The starting design was a nanobody directed at a thioredoxin-like fold domain-containing protein from a marine sediment metagenome. Nothing was measured in a lab: every structure and outcome here was computed.

Target: MAIQEKFDECYSIEDNQKALACLKEMVKHSSGSCRPKLVLLTQKNCVPCSEEKTLRKPDIASGVIQEVNIDSSEGLEIIAKNGIDNVPALLFLDCNNNLINPSV

Starting nanobody: EVQLVESGGGLVQTGDSLRLSCAASGSVLSDNLVAWFRQAPGKQRELVARVDVDNDILYADFAKVRFTISRDTAKQTVYLQMSSLRPEDTAVYYCAVFYGLRIYWGQGTQVTVSS

Here is the predicted structure of the unmutated complex.
């Protein structure tokens, strides 16, 4: 199943926790040179960012969610490409750091 | 409300220099990450340079030699000094400031470099 089709299936799940679990399974079971990823964008000295990191600690430790600081080269690339305007943000990205959005 | 206004763009020739300015409506440019980005026609927006809260500077590879970012906290203005301009530098240039939990963007200034 193509990445976009599977993402749309996960996105259609009404329960937010189940929808996120669906996305995590996509990341865990992806293969090949260009794999989707879950990224948590954070900044320094940010209380809501620290709360989100605590909530996601097992997923960050396992590598299912990658923490990316907004002032790093990768963070700035993600912000520029996708027009991100707030943090913390949990994003589902392709391997080129483009945001994967639901189909119409 | 934070507002950013870029200025200093225009039409120049290959090899010219140009200084862009980004003026802020509030005292937001002293202790916050500020950055310049650019978007060429048909391309994704990309980082040019940023100065972080500790005044550490990061440049994109294409900018490392030819461009200089600086800020003037007294004037609440960030500058991008561009030298040795090339046609591939043609783009809309945007400044951004990371203030609170938000990223504020200017409306952009056009730079066009003719051969």

Residues are numbered sequentially along each chain, not by an antibody scheme. The nanobody sat against a helical patch of the target and its neighboring loops. Framework residues Phe37, Arg45, Leu47 and Trp105 covered the target's Leu76, Ile79 and Ala80, while Leu33 of CDR1 and Arg50 and Asp52 of CDR2 gathered around its Asp71. In CDR3, Phe98 lay against hydrophobic side chains, and Leu101 and Ile103 made backbone hydrogen bonds with the target's Val87 and Asp85, respectively.

## Round 1: L101P+R102K

Engineered into the starting design, L101P+R102K was predicted to preserve binding. Pro101 kept the backbone bond to the target's Val87, presumably through its carbonyl, but lost leucine's contact with Pro48. Lys102, like the arginine, only grazed the target, and the binder's Gly100 lost its hydrogen bond to the target's Gln43. Those losses appeared tolerable, but neither substitution was kept.

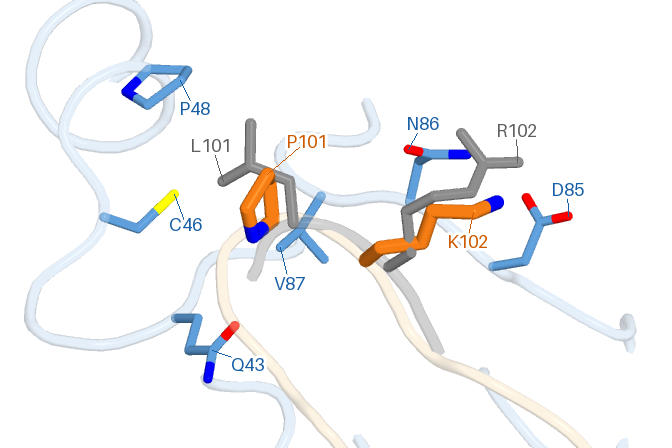
L101P+R102K near the target's Pro48, Asp85, Asn86 and Val87, with old side chains gray, new ones orange and target residues blue. Each close-up shows one of several predicted models, with close polar atoms joined by dashes; only those that persist from model to model count as bonds in the text.

## Round 2: F98L

In the model, F98L appeared to compromise binding. Phe98 had touched the target's Ile70, Leu76 and Ile79, whereas leucine met Gln43, Ile70 and Val87. The binder's Ile103 gained contact with Ile70, but Gly100 again lost its bond to Gln43. Leucine may have fitted this hydrophobic surface less well, and phenylalanine stayed.

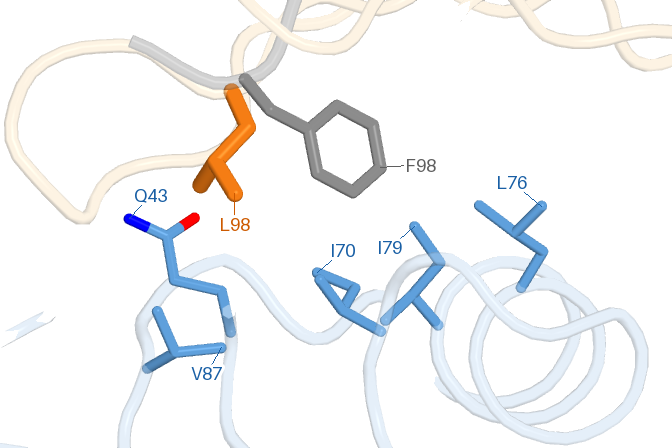
F98L with the target's Gln43, Ile70, Leu76, Ile79 and Val87.

## Round 3: D52S

Predicted binding moved upward after D52S. Asp52 had placed a negative charge close to the target's Asp71, while the small, neutral serine hardly reached it. Relief of that repulsion probably explained the gain, which came even though the binder's Phe98 lost contact with the target's Leu76. This variant became the running best.

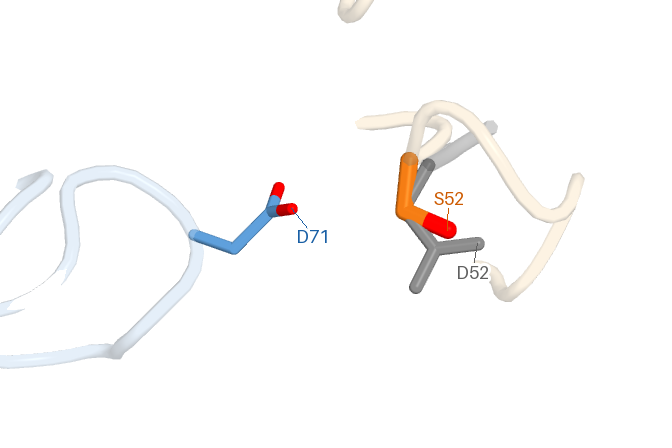
D52S beside the target's Asp71.

## Round 4: L33M+L101I

With L33M+L101I, the binder was expected to hold the target about as before. Methionine extended position 33's contact from the target's Asp71 to Ile70 as well. Isoleucine at 101 gave up Pro48 but retained the backbone bond to Val87. These exchanges among nonpolar side chains were not carried forward.

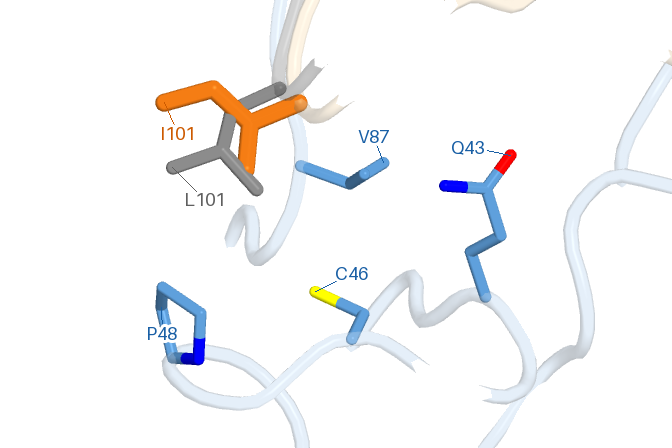
L101I with the target's Gln43, Cys46, Pro48 and Val87.

## Round 5: L33K+G100T

L33K+G100T was computed to be strongly unfavorable for binding. Leu33 had rested against the target's Asp71, and Gly100's backbone had bonded to Gln43, but the variant could not be placed reliably. Lysine might seem a natural partner for aspartate, while threonine may have restricted a loop that needed glycine's flexibility. Their effects could not be separated, and both were dropped.

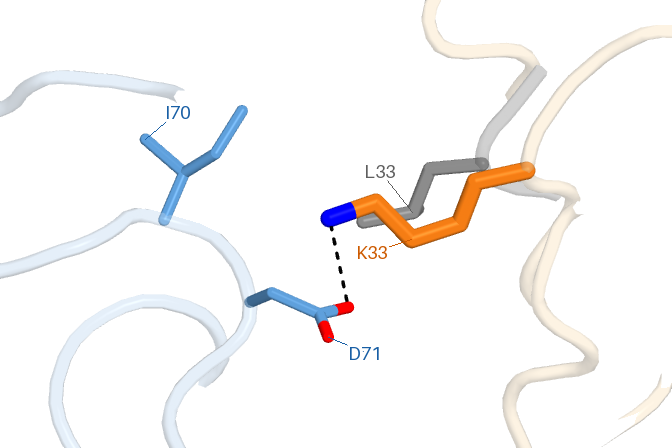
L33K near the target's Ile70 and Asp71.

## Round 6: F98L+I103Y

Introduced into the running best, F98L+I103Y sharply loosened predicted binding. Phe98 had by now settled against the target's Gln43, Ile70 and Val87, and Ile103 against Ile79 and Asp85. The variant's position was too uncertain to read new contacts. Leucine had already fared poorly alone, and a bulky, polar-tipped tyrosine may have added to the problem. The pair was discarded.

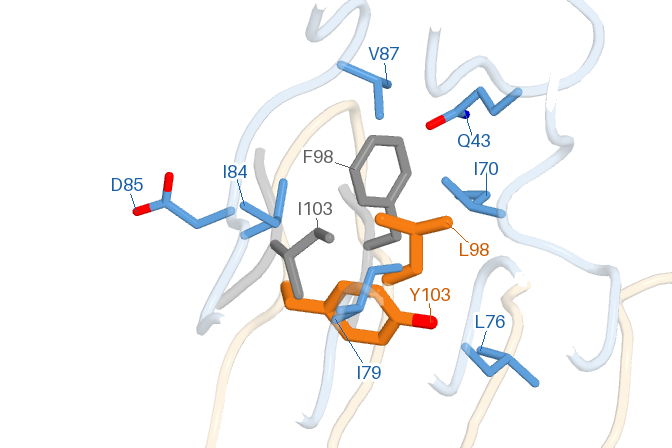
F98L+I103Y with the target's Ile70, Leu76, Ile79, Asp85 and Val87.

## Round 7: R50H

R50H appeared to weaken binding in the prediction. Arg50 had formed a salt bridge with the target's Asp71, hydrogen-bonded to its backbone and leaned on Leu76. Histidine, shorter and mostly uncharged, kept only the Leu76 contact. Losing the polar interactions with nothing in return was the likely cost, so arginine remained.

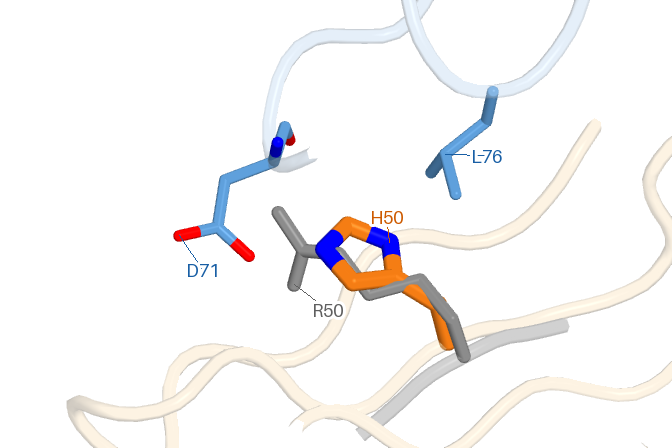
R50H with the target's Asp71 and Leu76.

## Round 8: L33H+D54E

Modelled binding moved neither up nor down after L33H+D54E. Histidine lay against the target's Asp71 as leucine had. Glu54 did not maintain Asp54's salt bridge to the target's Lys44, while the binder's Phe98 regained Leu76. The bridge therefore seemed dispensable in this combination, though neither substitution was retained.

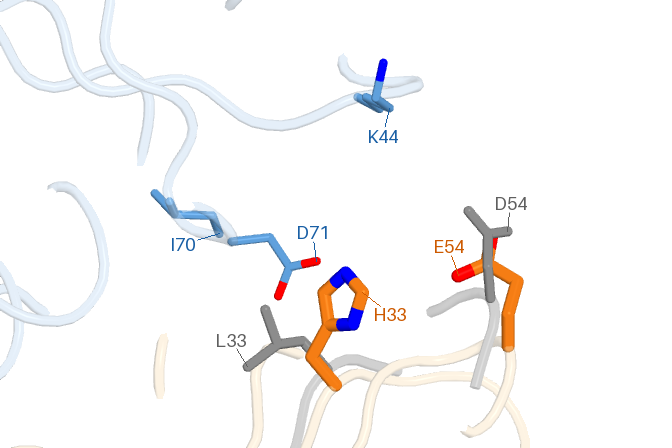
L33H+D54E with the target's Lys44, Ile70 and Asp71.

## Round 9: L101N+I103F

Carrying L101N+I103F, the nanobody was predicted to bind much as the running best did. Asn101 touched the target's Cys46 instead of Pro48, and Phe103 traded side-chain contact with Asp85 for Ile70. Both kept their backbone bonds. The binder's Arg102 gained contact with Asn86 and Trp105 bonded to Asp85, while Gly100 let go of Gln43. Gains and losses may have cancelled, and the running best stood.

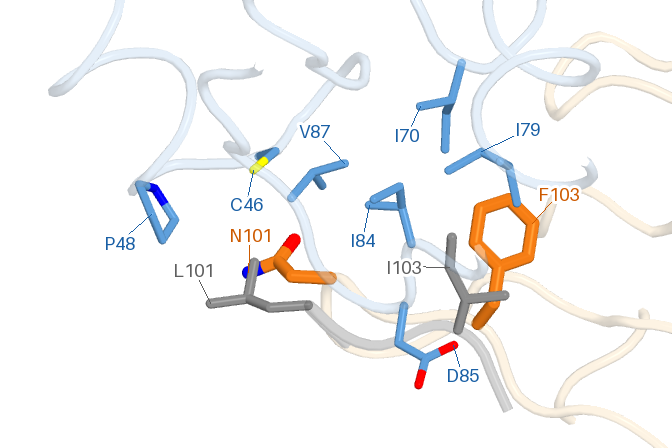
L101N+I103F with the target's Cys46, Pro48, Ile70, Ile79, Asp85 and Val87.

## Round 10: L58W

L58W was highly unfavorable for predicted binding. Leu58 in CDR2 had only brushed the target's Asp71, Ser73 and Leu76, and with tryptophan no dependable arrangement emerged. A light contact need not mean spare room: the large indole ring may have crowded the interface. Leucine was kept.

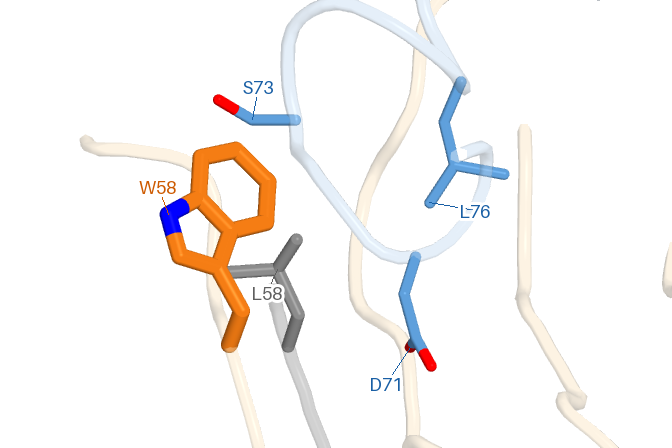
L58W near the target's Asp71, Ser73 and Leu76.

## Round 11: I57L+L101N

Built into the running best, I57L+L101N tightened predicted binding. Neither side chain at position 57 made lasting contact with the target. Asn101 again exchanged the target's Pro48 for Cys46 and preserved the backbone bond to Val87. The contacts did not explain the gain, which could have involved an indirect effect of Leu57 or the absence of round 9's Phe103. Both substitutions were carried forward.

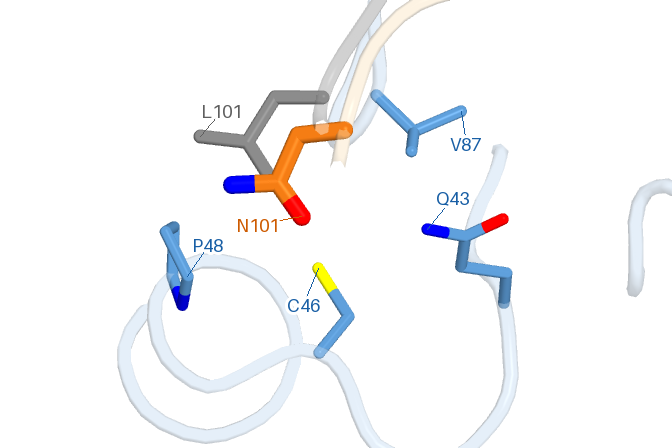
L101N with the target's Gln43, Cys46, Pro48 and Val87.

## Round 12: G100Q+I103K

According to the model, G100Q+I103K severely compromised binding. Gly100 no longer touched the target consistently, but Ile103 still lay against Ile79 and bonded to Asp85's backbone. The variant had no trustworthy placement. Lysine may have brought charge onto a hydrophobic surface, or replacing glycine may have distorted CDR3, as suspected in round 5. Neither was adopted.

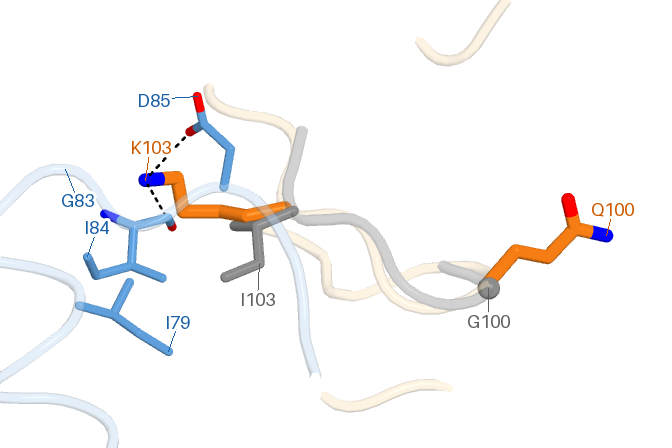
G100Q+I103K with the target's Ile79, Gly83, Ile84 and Asp85.

## Round 13: R50S+R102Y

Relative to the running best, computed binding stayed level after R50S+R102Y. Serine lost arginine's salt bridge and hydrogen bond to the target's Asp71 and scarcely reached Leu76. However, Tyr102 rested against Asn86, which Arg102 had only skimmed, and the binder's Phe98 recovered Leu76. These additions may have offset the loss that seemed costly in round 7. The pair was set aside.

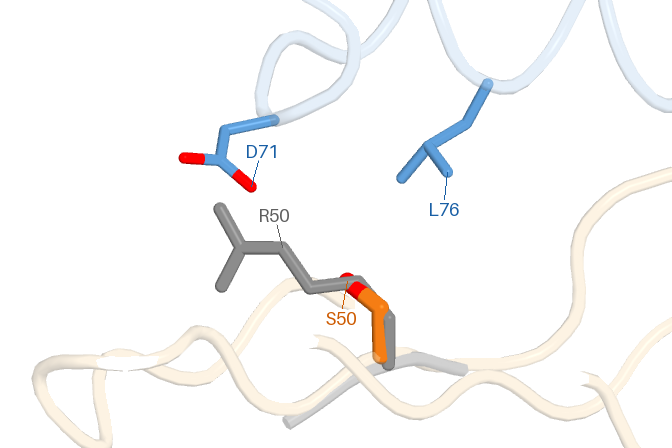
R50S with the target's Asp71 and Leu76.

## Round 14: R50K+N101M

With R50K+N101M in place, the binder was expected to hold the target more loosely. Lys50 reproduced arginine's interactions with the target's Asp71 and Leu76. Met101 kept Cys46 and the Val87 bond and added Pro48, and the binder's Ser52 gained a hydrogen bond to Asp71. These fuller contacts offered no explanation for the decline, and both substitutions were dropped.

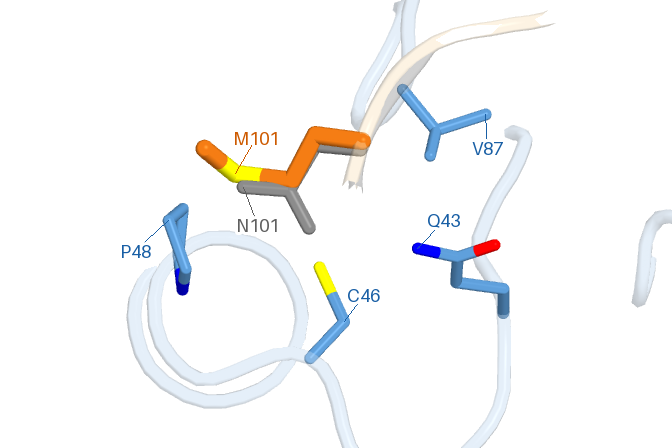
N101M with the target's Gln43, Cys46, Pro48 and Val87.

## Round 15: L33Q+F98V

L33Q+F98V was favorable for predicted binding. Where Leu33 had merely touched the target's Asp71, glutamine's amide hydrogen-bonded to both Asp71 and the backbone of Ile70. Val98 kept phenylalanine's contact with Ile70 but not Ile79, and the binder's Arg50 lost its salt bridge. The new hydrogen bonds plausibly outweighed these losses, although neither substitution was tested alone. The pair entered the running best.

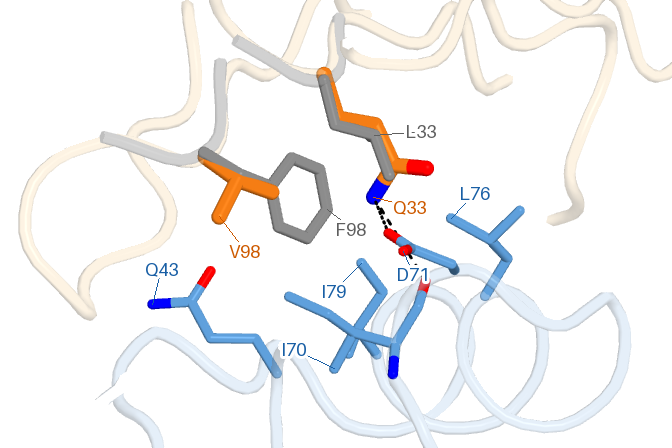
L33Q+F98V with the target's Ile70, Asp71, Leu76 and Ile79.

## Round 16: R102F+I103F

Added to the running best, R102F+I103F loosened predicted binding. Phe102 met the target's Asn86 more fully than arginine had. Phe103 retained Ile79 and the Asp85 bond and added Ile70, Asn86 and Val87, but lost Ile84. Adjacent rings may have strained the loop, though the contacts did not establish a cause. Neither was kept.

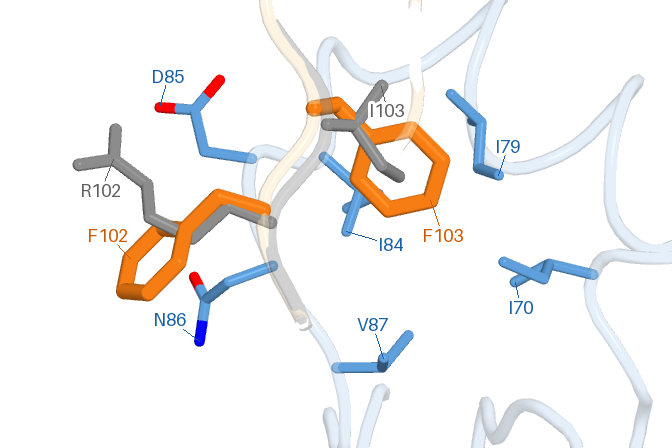
R102F+I103F with the target's Ile70, Ile79, Ile84, Asp85, Asn86 and Val87.

## The final design

The best design overall came from round 15 and carried L33Q+D52S+I57L+F98V+L101N. Its predicted binding was far better than the starting design's, and its interface was modelled with confidence.

Final nanobody: EVQLVESGGGLVQTGDSLRLSCAASGSVLSDNQVAWFRQAPGKQRELVARVSVDNDLLYADFAKVRFTISRDTAKQTVYLQMSSLRPEDTAVYYCAVVYGNRIYWGQGTQVTVSS

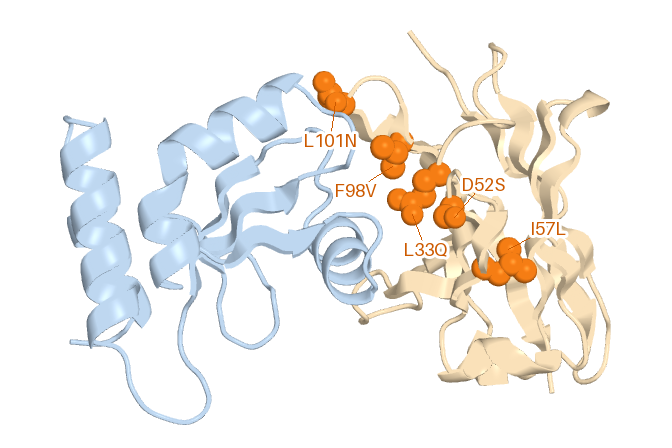
The final complex, with the target pale blue, the binder pale orange and the side chains that differ from the start as orange spheres.

## What this target wants

Around the target's Asp71, the predictions favor hydrogen-bond donors and no competing negative charge. On the binder, that means glutamine at 33, arginine at 50 and neutral serine at 52, with the serine's benefit shown in isolation.

The target's Leu76, Ile79 and Ala80 suit the framework's Phe37, Leu47 and Trp105, with Arg45 bonding to Ala80's backbone and Gln44 to the target's Asn98. These binder positions were never varied.

In CDR3, the predictions favor keeping the backbone bonds from 101 to the target's Val87 and from 103 to Asp85. Position 101 tolerated varied side chains, with the final asparagine also bonding to the target's Gln43. Isoleucine suited 103, against Ile79 and Ile84, and valine at 98, alongside Gln33, covered Ile70.

The predictions argue against tryptophan at 58, histidine at 50 and leucine at 98. Replacing Gly100 or putting lysine or tyrosine at 103 also looks risky, although those were tried only in pairs. Extra bulk and extra contacts did not by themselves improve predicted binding.